Researcher: The target is a bacteriocin immunity protein from an unclassified Streptococcus: MMNYEKMITDVLNDPEVKQNQQLHTLFSKSLSRYLKNHDRTEIAYLVNDISYYLILNNYIAPKIVLDFATKTQKELHRLRGLGSALDMLATSILGFVIKEKVK

The starting binder is an antibody Fv: VH: DVQLVESGGGLVQPGGSRKLSCSASGFTFSDSIMHWVRQAPEKGLEWVAYISPRSGFIYYADTVKGRFTISRDDPKNTLFLQMTSLRSEDTAMYYCVRYYYSSPNGLDMFWGQGTTLTVSS VL: DIVMTQATSSVPVTPGESVSISCRSSKSLVFSNGNTALYWFLQRPGQSPQLLIYRGSTRASGVPDRFSGSGSGTAFTLTISRLEAEDVGVYYCMQMYQFPRTFGAGTKLELK

A model of the two together, with the target as the first chain:
């Protein structure tokens, strides 16, 4: 099973993320909400928000953020019931960015 | 069919407040990034603000930052723009705009009919 | 902010002719993936703006093929072949390269 606390902490410590106030704030808030009850729905919301960030920021994000989203999306789809918290558009955007390696 | 219907405009005195509404139908509002764009007769089109689903990202034009608040009520399919400290330069037609991505390479934009705000003594 | 310039404010036109509208940006609108963040809108009298062209050259759904977009970098052109009377109105370019999104001042096509 994924250790989301560690994964998000690693994202927050990444130099590119530290320089990106929007992403750093997003991950910080998501971690705080997740730690209250370890609700994996918060992780699905984080993946969706990364996709909205991509739309708003020209499909460009730090590699560690893209890796987090890809890995987490696959895990949430594998887990019964959690895949439904992912937006269909978010799934399409992440697939597009990974395939095209947009930076 | 996508419909966006703005309301709440009208005449307001300088320094006053007004809340604009946009009722949405024909699409999944809760999954949409929504925008306000305004158009003044002499100044043309100006982007005002956006809000992403669950209010994850909100951003304002510098001309309205600190005075305007964008918000959404997803169960009611409604977008809002709360305006305070209104100035004569805020006089414009205000549009609710939906950006729709049918795919990462496909984009449609849907504009409401607009609601007119007039800020005058 | 990226400044969008439409140097021509008005163009008198006759149905059946071809007309071109220019737009320049203060910064290149081309992403590293080759996509161009330049968009064209038509606002007909009394109507809301309507998207015509996105990503520099792709027609939006339902837009006739007499509308075409071209250009790259910082210079862009919208071309209307065999202009029809319903094509009159104000044409705006807009960039979606960065926030804030910014528009040109518009170019009005009006019948002679």
């Amino acid at each position: 099973m994924m250790n989301y606390e560690k994964m998000i902490t690693d994202v927050l410590n990444d130099p590119e993320v530290k320089q990106n106030q929007q992403l750093h704030t997003l991950f910080s808030k998501s971690l705080s909400r997740y730690l209250k009850n370890h609700d994996r729905t918060e992780i699905a919301y984080l993946v969706n928000d990364i996709s909205y960030y991509l739309i708003l920021n020209n499909y460009i994000a730090p590699k560690i953020v893209l890796d987090f989203a890809t890995k987490t999306q696959k895990e949430l789809h594998r887990l019964r019931g959690l895949g439904s918290a992912l937006d269909m558009l978010a799934t399409s955007i992440l697939g597009f960015v990974i395939k095209e390696k947009v930076k | 069919d996508v419909q966006l219907v703005e309301s709440g405009g009208g005449l307001v005195q300088p320094g006053g407040s007004r809340k604009l509404s946009c009722s949405a139908s024909g699409f999944t509002f809760s999954d949409s990034i929504m925008h306000w764009v305004r158009q003044a007769p002499e100044k043309g089109l100006e982007w005002v603000a956006y809000i992403s689903p669950r209010s994850g990202f909100i951003y304002y034009a510098d001309t309205v930052k600190g005075r305007f608040t964008i918000s959404r009520d997803d169960p009611k399919n409604t977008l809002f723009l709360q305006m305070t400290s209104l100035r004569s330069e805020d006089t414009a037609m205000y549009y609710c705009v939906r950006y729709y991505y049918s795919s990462p390479n496909g984009l449609d934009m849907f504009w409401g009919q607009g609601t007119t705000l007039t800020v005058s003594s | 902010d990226i400044v969008m310039t439409q140097a021509t404010s008005s163009v008198p036109v006759t149905p059946g002719e071809s007309v071109s509208i220019s737009c320049r940006s203060s910064k290149s609108l081309v992403f590293s993936n080759g996509n161009t963040a330049l968009y064209w809108f038509l606002q007909r009298p009394g109507q809301s703006p309507q998207l015509l062209i996105y990503r520099g050259s792709t027609r939006a759904s339902g837009v006739p093929d007499r509308f075409s977009g071209s250009g790259s970098g910082t210079a862009f052109t919208l071309t209307i072949s065999r202009l029809e009377a319903e094509d009159v109105g104000v044409y705006y370019c807009m960039q979606m390269y960065q926030f804030p999104r910014t528009f040109g001042a518009g170019t009005k096509l009006e019948l002679k």

Where does it sit?

Modeller: On helical residues including Y45, D49, Y52, I55 and L56, and loop residues including N58, Y59, I60 and D87. Every structure and binding effect here is computed, not measured. Binder residues carry HC or LC for heavy or light chain, numbered sequentially along each; unlabelled residues are the target's. Each variant is compared with the template, the best design so far.

Researcher: If we introduce HC D31→S/R54→Y, should we expect improvement?

Modeller: No, expect a steep decline, with no reliable pose. In the template, HC D31 in CDR-H1 lies near the like-charged D87, while HC R54 in CDR-H2 rests on Y45 and forms a salt bridge with D49. Tyrosine cannot make that bridge, which may outweigh any relief from repulsion.

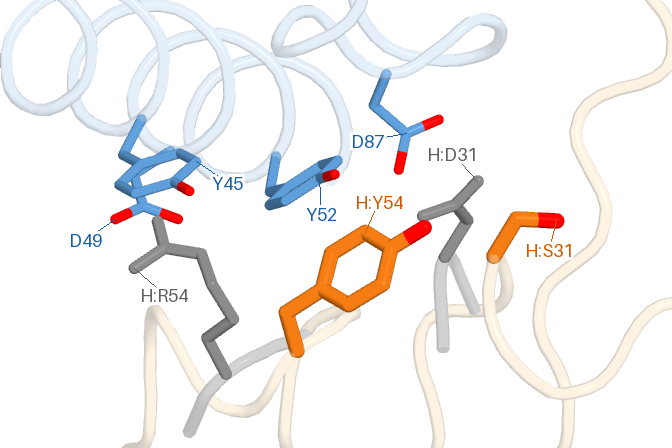
HC D31→S/R54→Y near Y45, D49 and D87, with old side chains gray, new ones orange and target residues blue. In every panel, a dashed line is a polar contact in that particular model; some don't hold up in repeat predictions, and the text doesn't count them.

Researcher: Does binding get worse or better with HC D31→E alone?

Modeller: Most likely neither. Glutamate adds a backbone hydrogen bond to Y52 but still puts negative charge beside D87. The template stays.

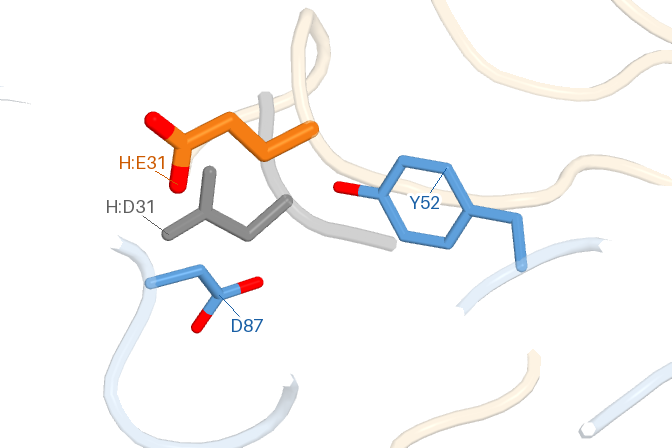
HC D31→E with Y52 and D87.

Researcher: Is binding enhanced by HC D31→T/F57→Q?

Modeller: Yes, it is predicted to be, and this becomes the template. Threonine removes the like charge and only grazes Y52, D87 and L89. In CDR-H2, HC F57 lay against Q22, L26, D49 and Y53; glutamine keeps L26 and hydrogen-bonds to the D49 backbone. LC N33 gains a hydrogen bond to N58, while HC Y101 leaves L89. Either edit could be responsible.

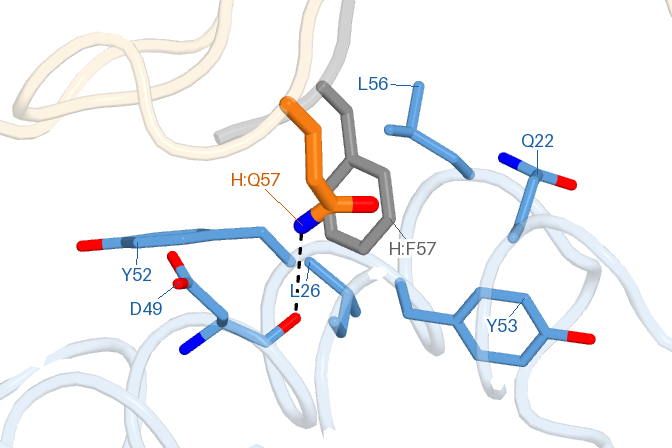
HC F57→Q among Q22, L26, D49 and Y53.

Researcher: Is binding worse or better with HC T31→V/R54→L?

Modeller: Far worse, by prediction, and no pose is trustworthy. HC T31 made only light contact, whereas HC R54 leaned on Y45. I suspect the arginine, since leucine has neither its reach nor its charge, but both residues change together.

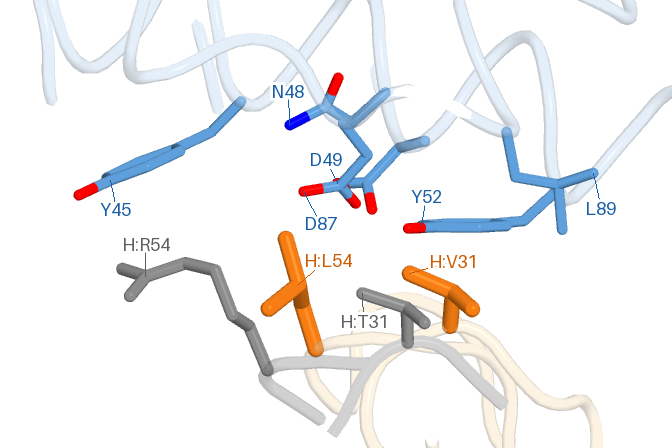
HC T31→V/R54→L overlaid on the template pose, near Y45, D49 and D87.

Researcher: Could you say whether HC Y101→D/P104→L is favourable?

Modeller: It is predicted to be highly unfavourable, leaving no dependable pose. In CDR-H3, HC Y101 packed against I55 and Y59, and HC P104 against I93 and F96, with a backbone hydrogen bond to Y59. Aspartate brings charge to a hydrophobic patch, and losing proline may loosen the loop.

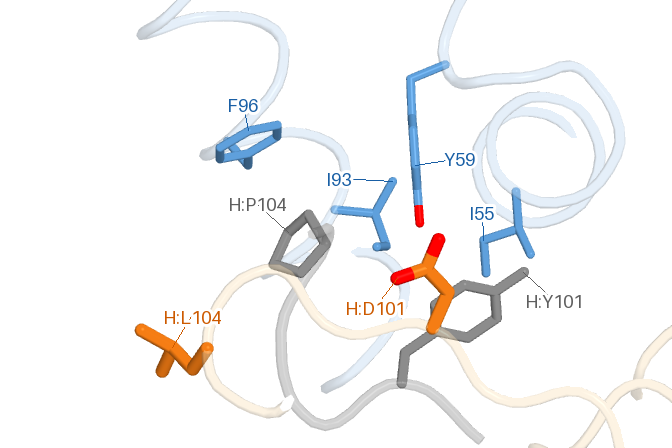
HC Y101→D/P104→L overlaid on the template pose, with I55, Y59, I93 and F96.

Researcher: With HC R54→I/LC N35→G, should we expect improvement?

Modeller: No, expect a large decline and no settled pose. The edits remove the arginine lying on Y45 and the CDR-L1 side chain touching N58. The shorter replacements plausibly weaken both ends of the interface.

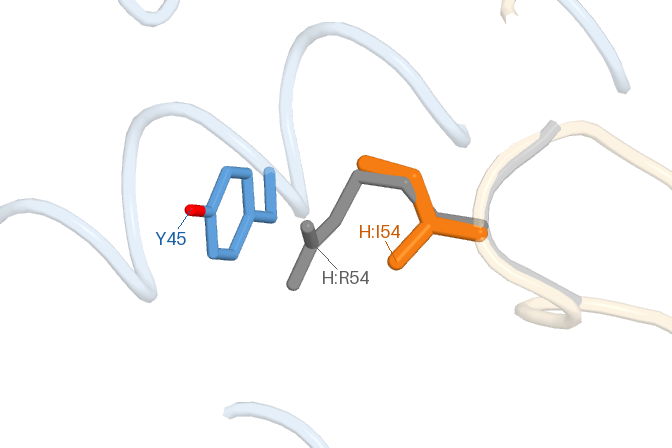
HC R54→I overlaid on the template pose, beside Y45.

Researcher: Does HC Y101→W make binding worse or better?

Modeller: Worse, most likely. Tryptophan packs against and hydrogen-bonds to Y59 and reaches F96, but gives up I55. Although LC M96 gains a backbone hydrogen bond to N58, LC N33 loses its bond there and HC P104 loses F96. The larger ring seems to disturb its neighbours.

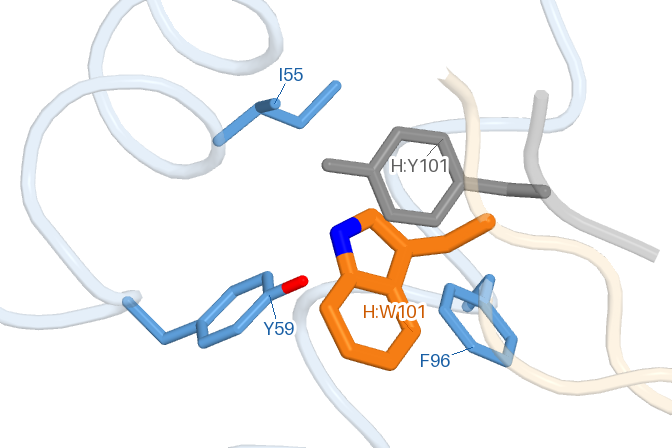
HC Y101→W with I55, Y59 and F96, the old binder overlaid on the new pose.

Researcher: Is binding enhanced by HC Q57→I/LC R55→H?

Modeller: No, the prediction is diminished binding. Isoleucine touches Q22, Y52 and Y53 but cannot make glutamine's hydrogen bond to the D49 backbone. In CDR-L2, LC R55 brushed N58 and Y59; histidine makes no lasting contact. The pose also shifts, costing the HC Y50 hydrogen bond to Q22 and CDR-H3 packing on I55 and F96.

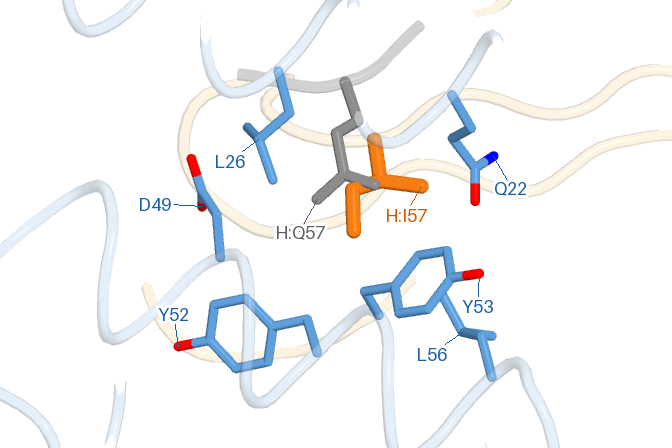
HC Q57→I among Q22, L26, D49, Y52 and Y53.

Researcher: Is binding worse or better with HC N105→V/LC F31→E?

Modeller: Much worse in the model, with no credible pose. HC N105 only skimmed F96, but LC F31 in CDR-L1 covered N58 and I60. Putting a charge against I60 is the likelier cause, though it is not tested alone.

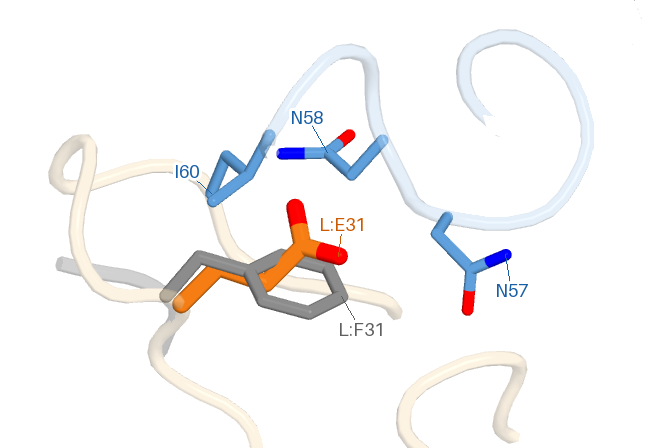
LC F31→E overlaid on the template pose, near N58 and I60.

Researcher: Would HC I33→Y/LC R101→L be a favourable change?

Modeller: No, strongly unfavourable by prediction; the pose becomes uncertain. HC I33 nestled against Y52, I55 and L56, where tyrosine may be too bulky. LC R101 in CDR-L3 hydrogen-bonded to the L56 backbone, which leucine's side chain cannot do.

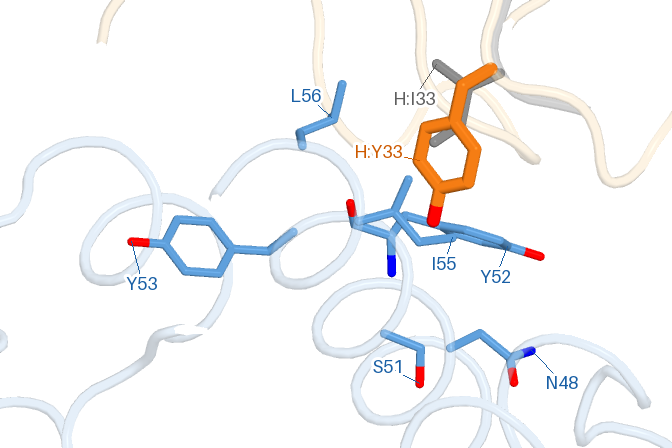
HC I33→Y overlaid on the template pose, facing Y52, I55 and L56.

Researcher: If we introduce only HC R54→S, should we expect improvement?

Modeller: No, expect a sharp decline, again without a reliable pose. This isolates the arginine on Y45. Since variants carrying tyrosine, leucine or isoleucine here also fare badly, I infer that the position needs a long, positive side chain near the acidic D49.

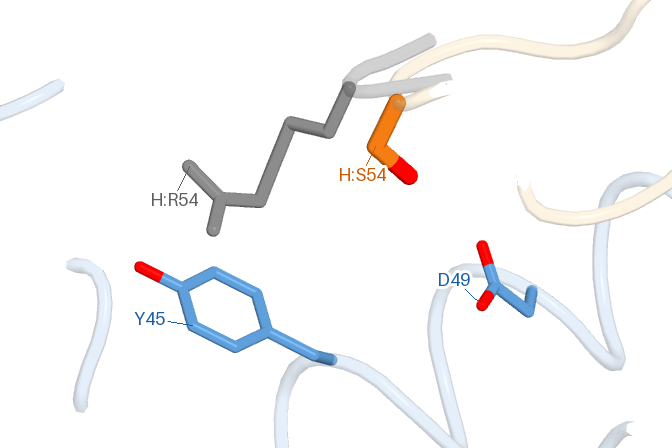
HC R54→S with Y45 and D49.

Researcher: Does binding get worse or better with HC S102→A?

Modeller: Better, most likely, so it joins the template. The serine had no stable contact and alanine just brushes L89, which hardly explains the gain. However, LC R55 now hydrogen-bonds to Y59, and the LC M96 and LC Y97 backbones to N58, replacing the bond from LC N33. Perhaps CDR-H3 settles differently and lets the light chain sit better.

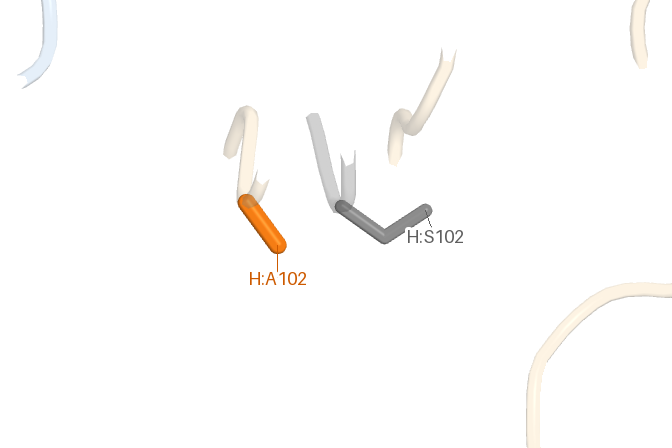
HC S102→A, with no target residue close enough to draw.

Researcher: Is binding enhanced by HC Y50→F/P104→W?

Modeller: No, it is predicted to be greatly diminished. Phenylalanine keeps L56 but lacks the hydroxyl that bonded to Q22. Tryptophan keeps F96 but loses proline's I93 contact and backbone bond to Y59. The three new light-chain hydrogen bonds disappear, and HC R54 ends up near the like-charged R33.

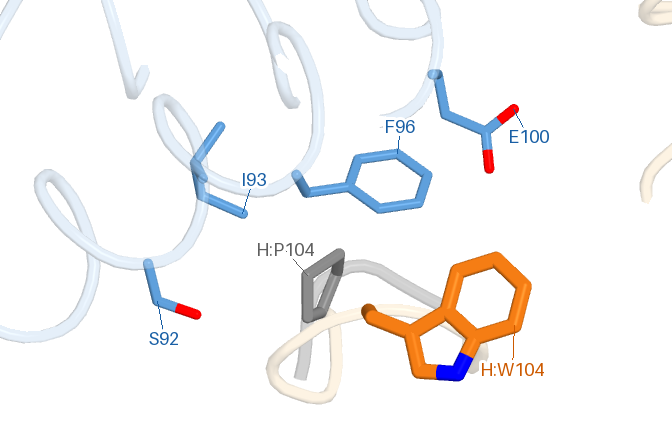
HC P104→W near I93 and F96.

Researcher: Is binding worse or better with HC G56→R/Q57→W?

Modeller: Far worse, as modelled, despite added contacts. Glycine barely reached L26 and D49; arginine packs against Y45 and forms salt bridges with E42 and D49, but approaches R33. Tryptophan spreads over Q22, L26, Y52, Y53 and L56, losing the hydrogen bond to the D49 backbone. HC S52 leaves Y52, HC P104 leaves I93 and LC Y97 leaves N58, suggesting that this much bulk unseats the binder.

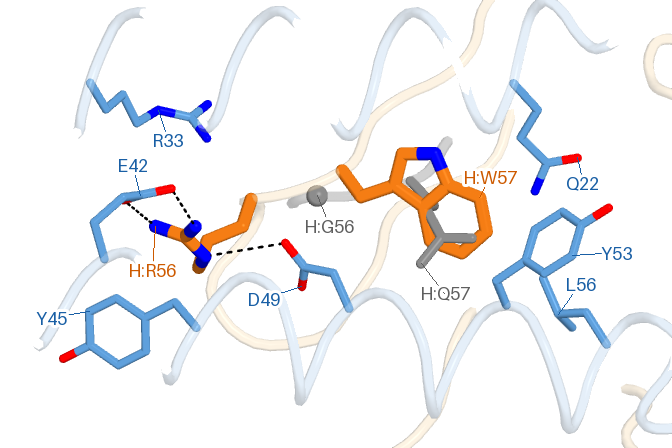
HC G56→R/Q57→W with R33, E42, Y45, D49 and Y53.

Researcher: Could you say whether HC R54→I/Y101→M is favourable?

Modeller: Very unfavourable, according to the prediction, with no convincing pose. The arginine on Y45 and the ring on I55 both go. Losing HC R54 could account for this alone, so we learn little about methionine.

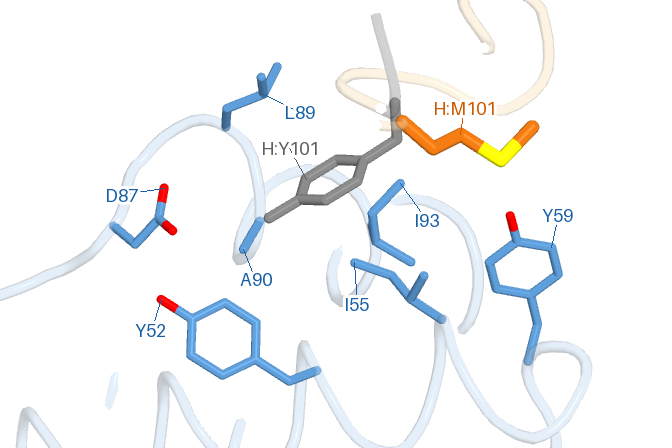
HC Y101→M overlaid on the template pose, near I55, Y59 and L89.

Researcher: If we introduce HC G56→S/LC F31→L, should we expect improvement?

Modeller: Yes, improvement is expected, and both edits are kept. Serine turns glycine's glancing contact into a hydrogen bond with D49, adding little bulk. Leucine preserves the packing on N58 and I60, and LC N33 now touches I60 too. HC P104 loses I93, and the bonds from LC R55 to Y59 and LC Y97 to N58 go. The edits cannot be credited separately.

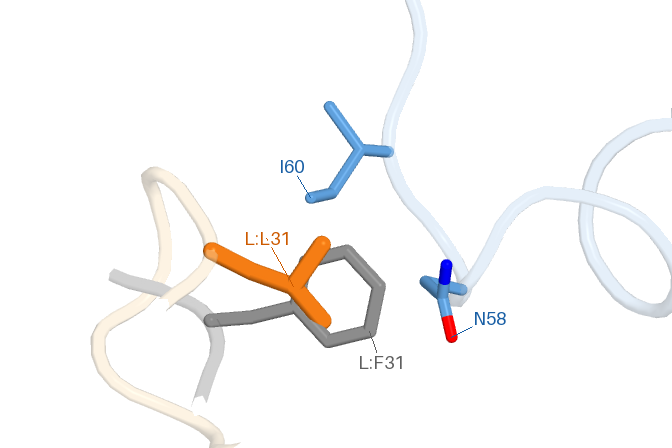
LC F31→L against N58 and I60.

Researcher: Which design is best overall?

Modeller: The one carrying HC D31→T/G56→S/F57→Q/S102→A/LC F31→L: VH: DVQLVESGGGLVQPGGSRKLSCSASGFTFSTSIMHWVRQAPEKGLEWVAYISPRSSQIYYADTVKGRFTISRDDPKNTLFLQMTSLRSEDTAMYYCVRYYYASPNGLDMFWGQGTTLTVSS VL: DIVMTQATSSVPVTPGESVSISCRSSKSLVLSNGNTALYWFLQRPGQSPQLLIYRGSTRASGVPDRFSGSGSGTAFTLTISRLEAEDVGVYYCMQMYQFPRTFGAGTKLELK

Its predicted binding is far better than the starting design's, and its modelled interface is confident.

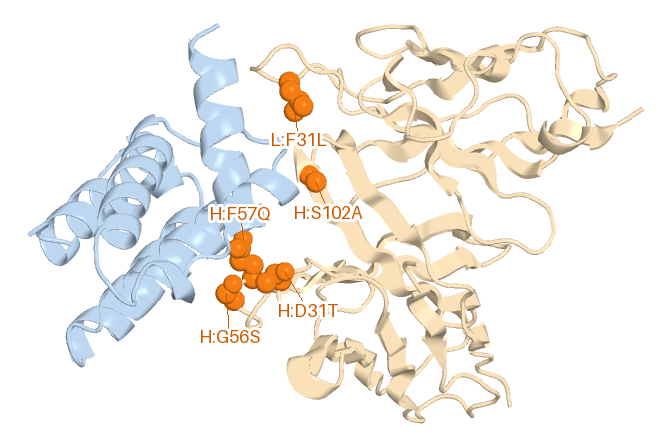
The final complex, target pale blue and binder pale orange, with side chains that differ from the start as orange spheres.

Researcher: What does this target want from a binder?

Modeller: Around Y45 and D49, the predictions favour arginine at HC 54, supported by modest hydrogen-bonding side chains: serine at HC 56 and glutamine at HC 57. The Y52, I55 and L56 face takes hydrophobic packing from HC I33, with HC Y50 and LC F99 on L56. HC Y50 also hydrogen-bonds to Q22, and LC R101 to the L56 backbone.

At the N58 to I60 loop, they favour tyrosine at HC 101, a hydrophobic residue at LC 31, and hydrogen bonds to N58 from LC N33 and the LC M96 backbone. Small neutral residues suit HC 31, beside D87, and HC 102.

They argue most clearly against replacing HC R54 or enlarging HC Y101 to tryptophan. On the weaker evidence of paired edits, avoid acidic residues against hydrophobic patches, replacing HC P104, and extra bulk at HC 33, 56 or 57.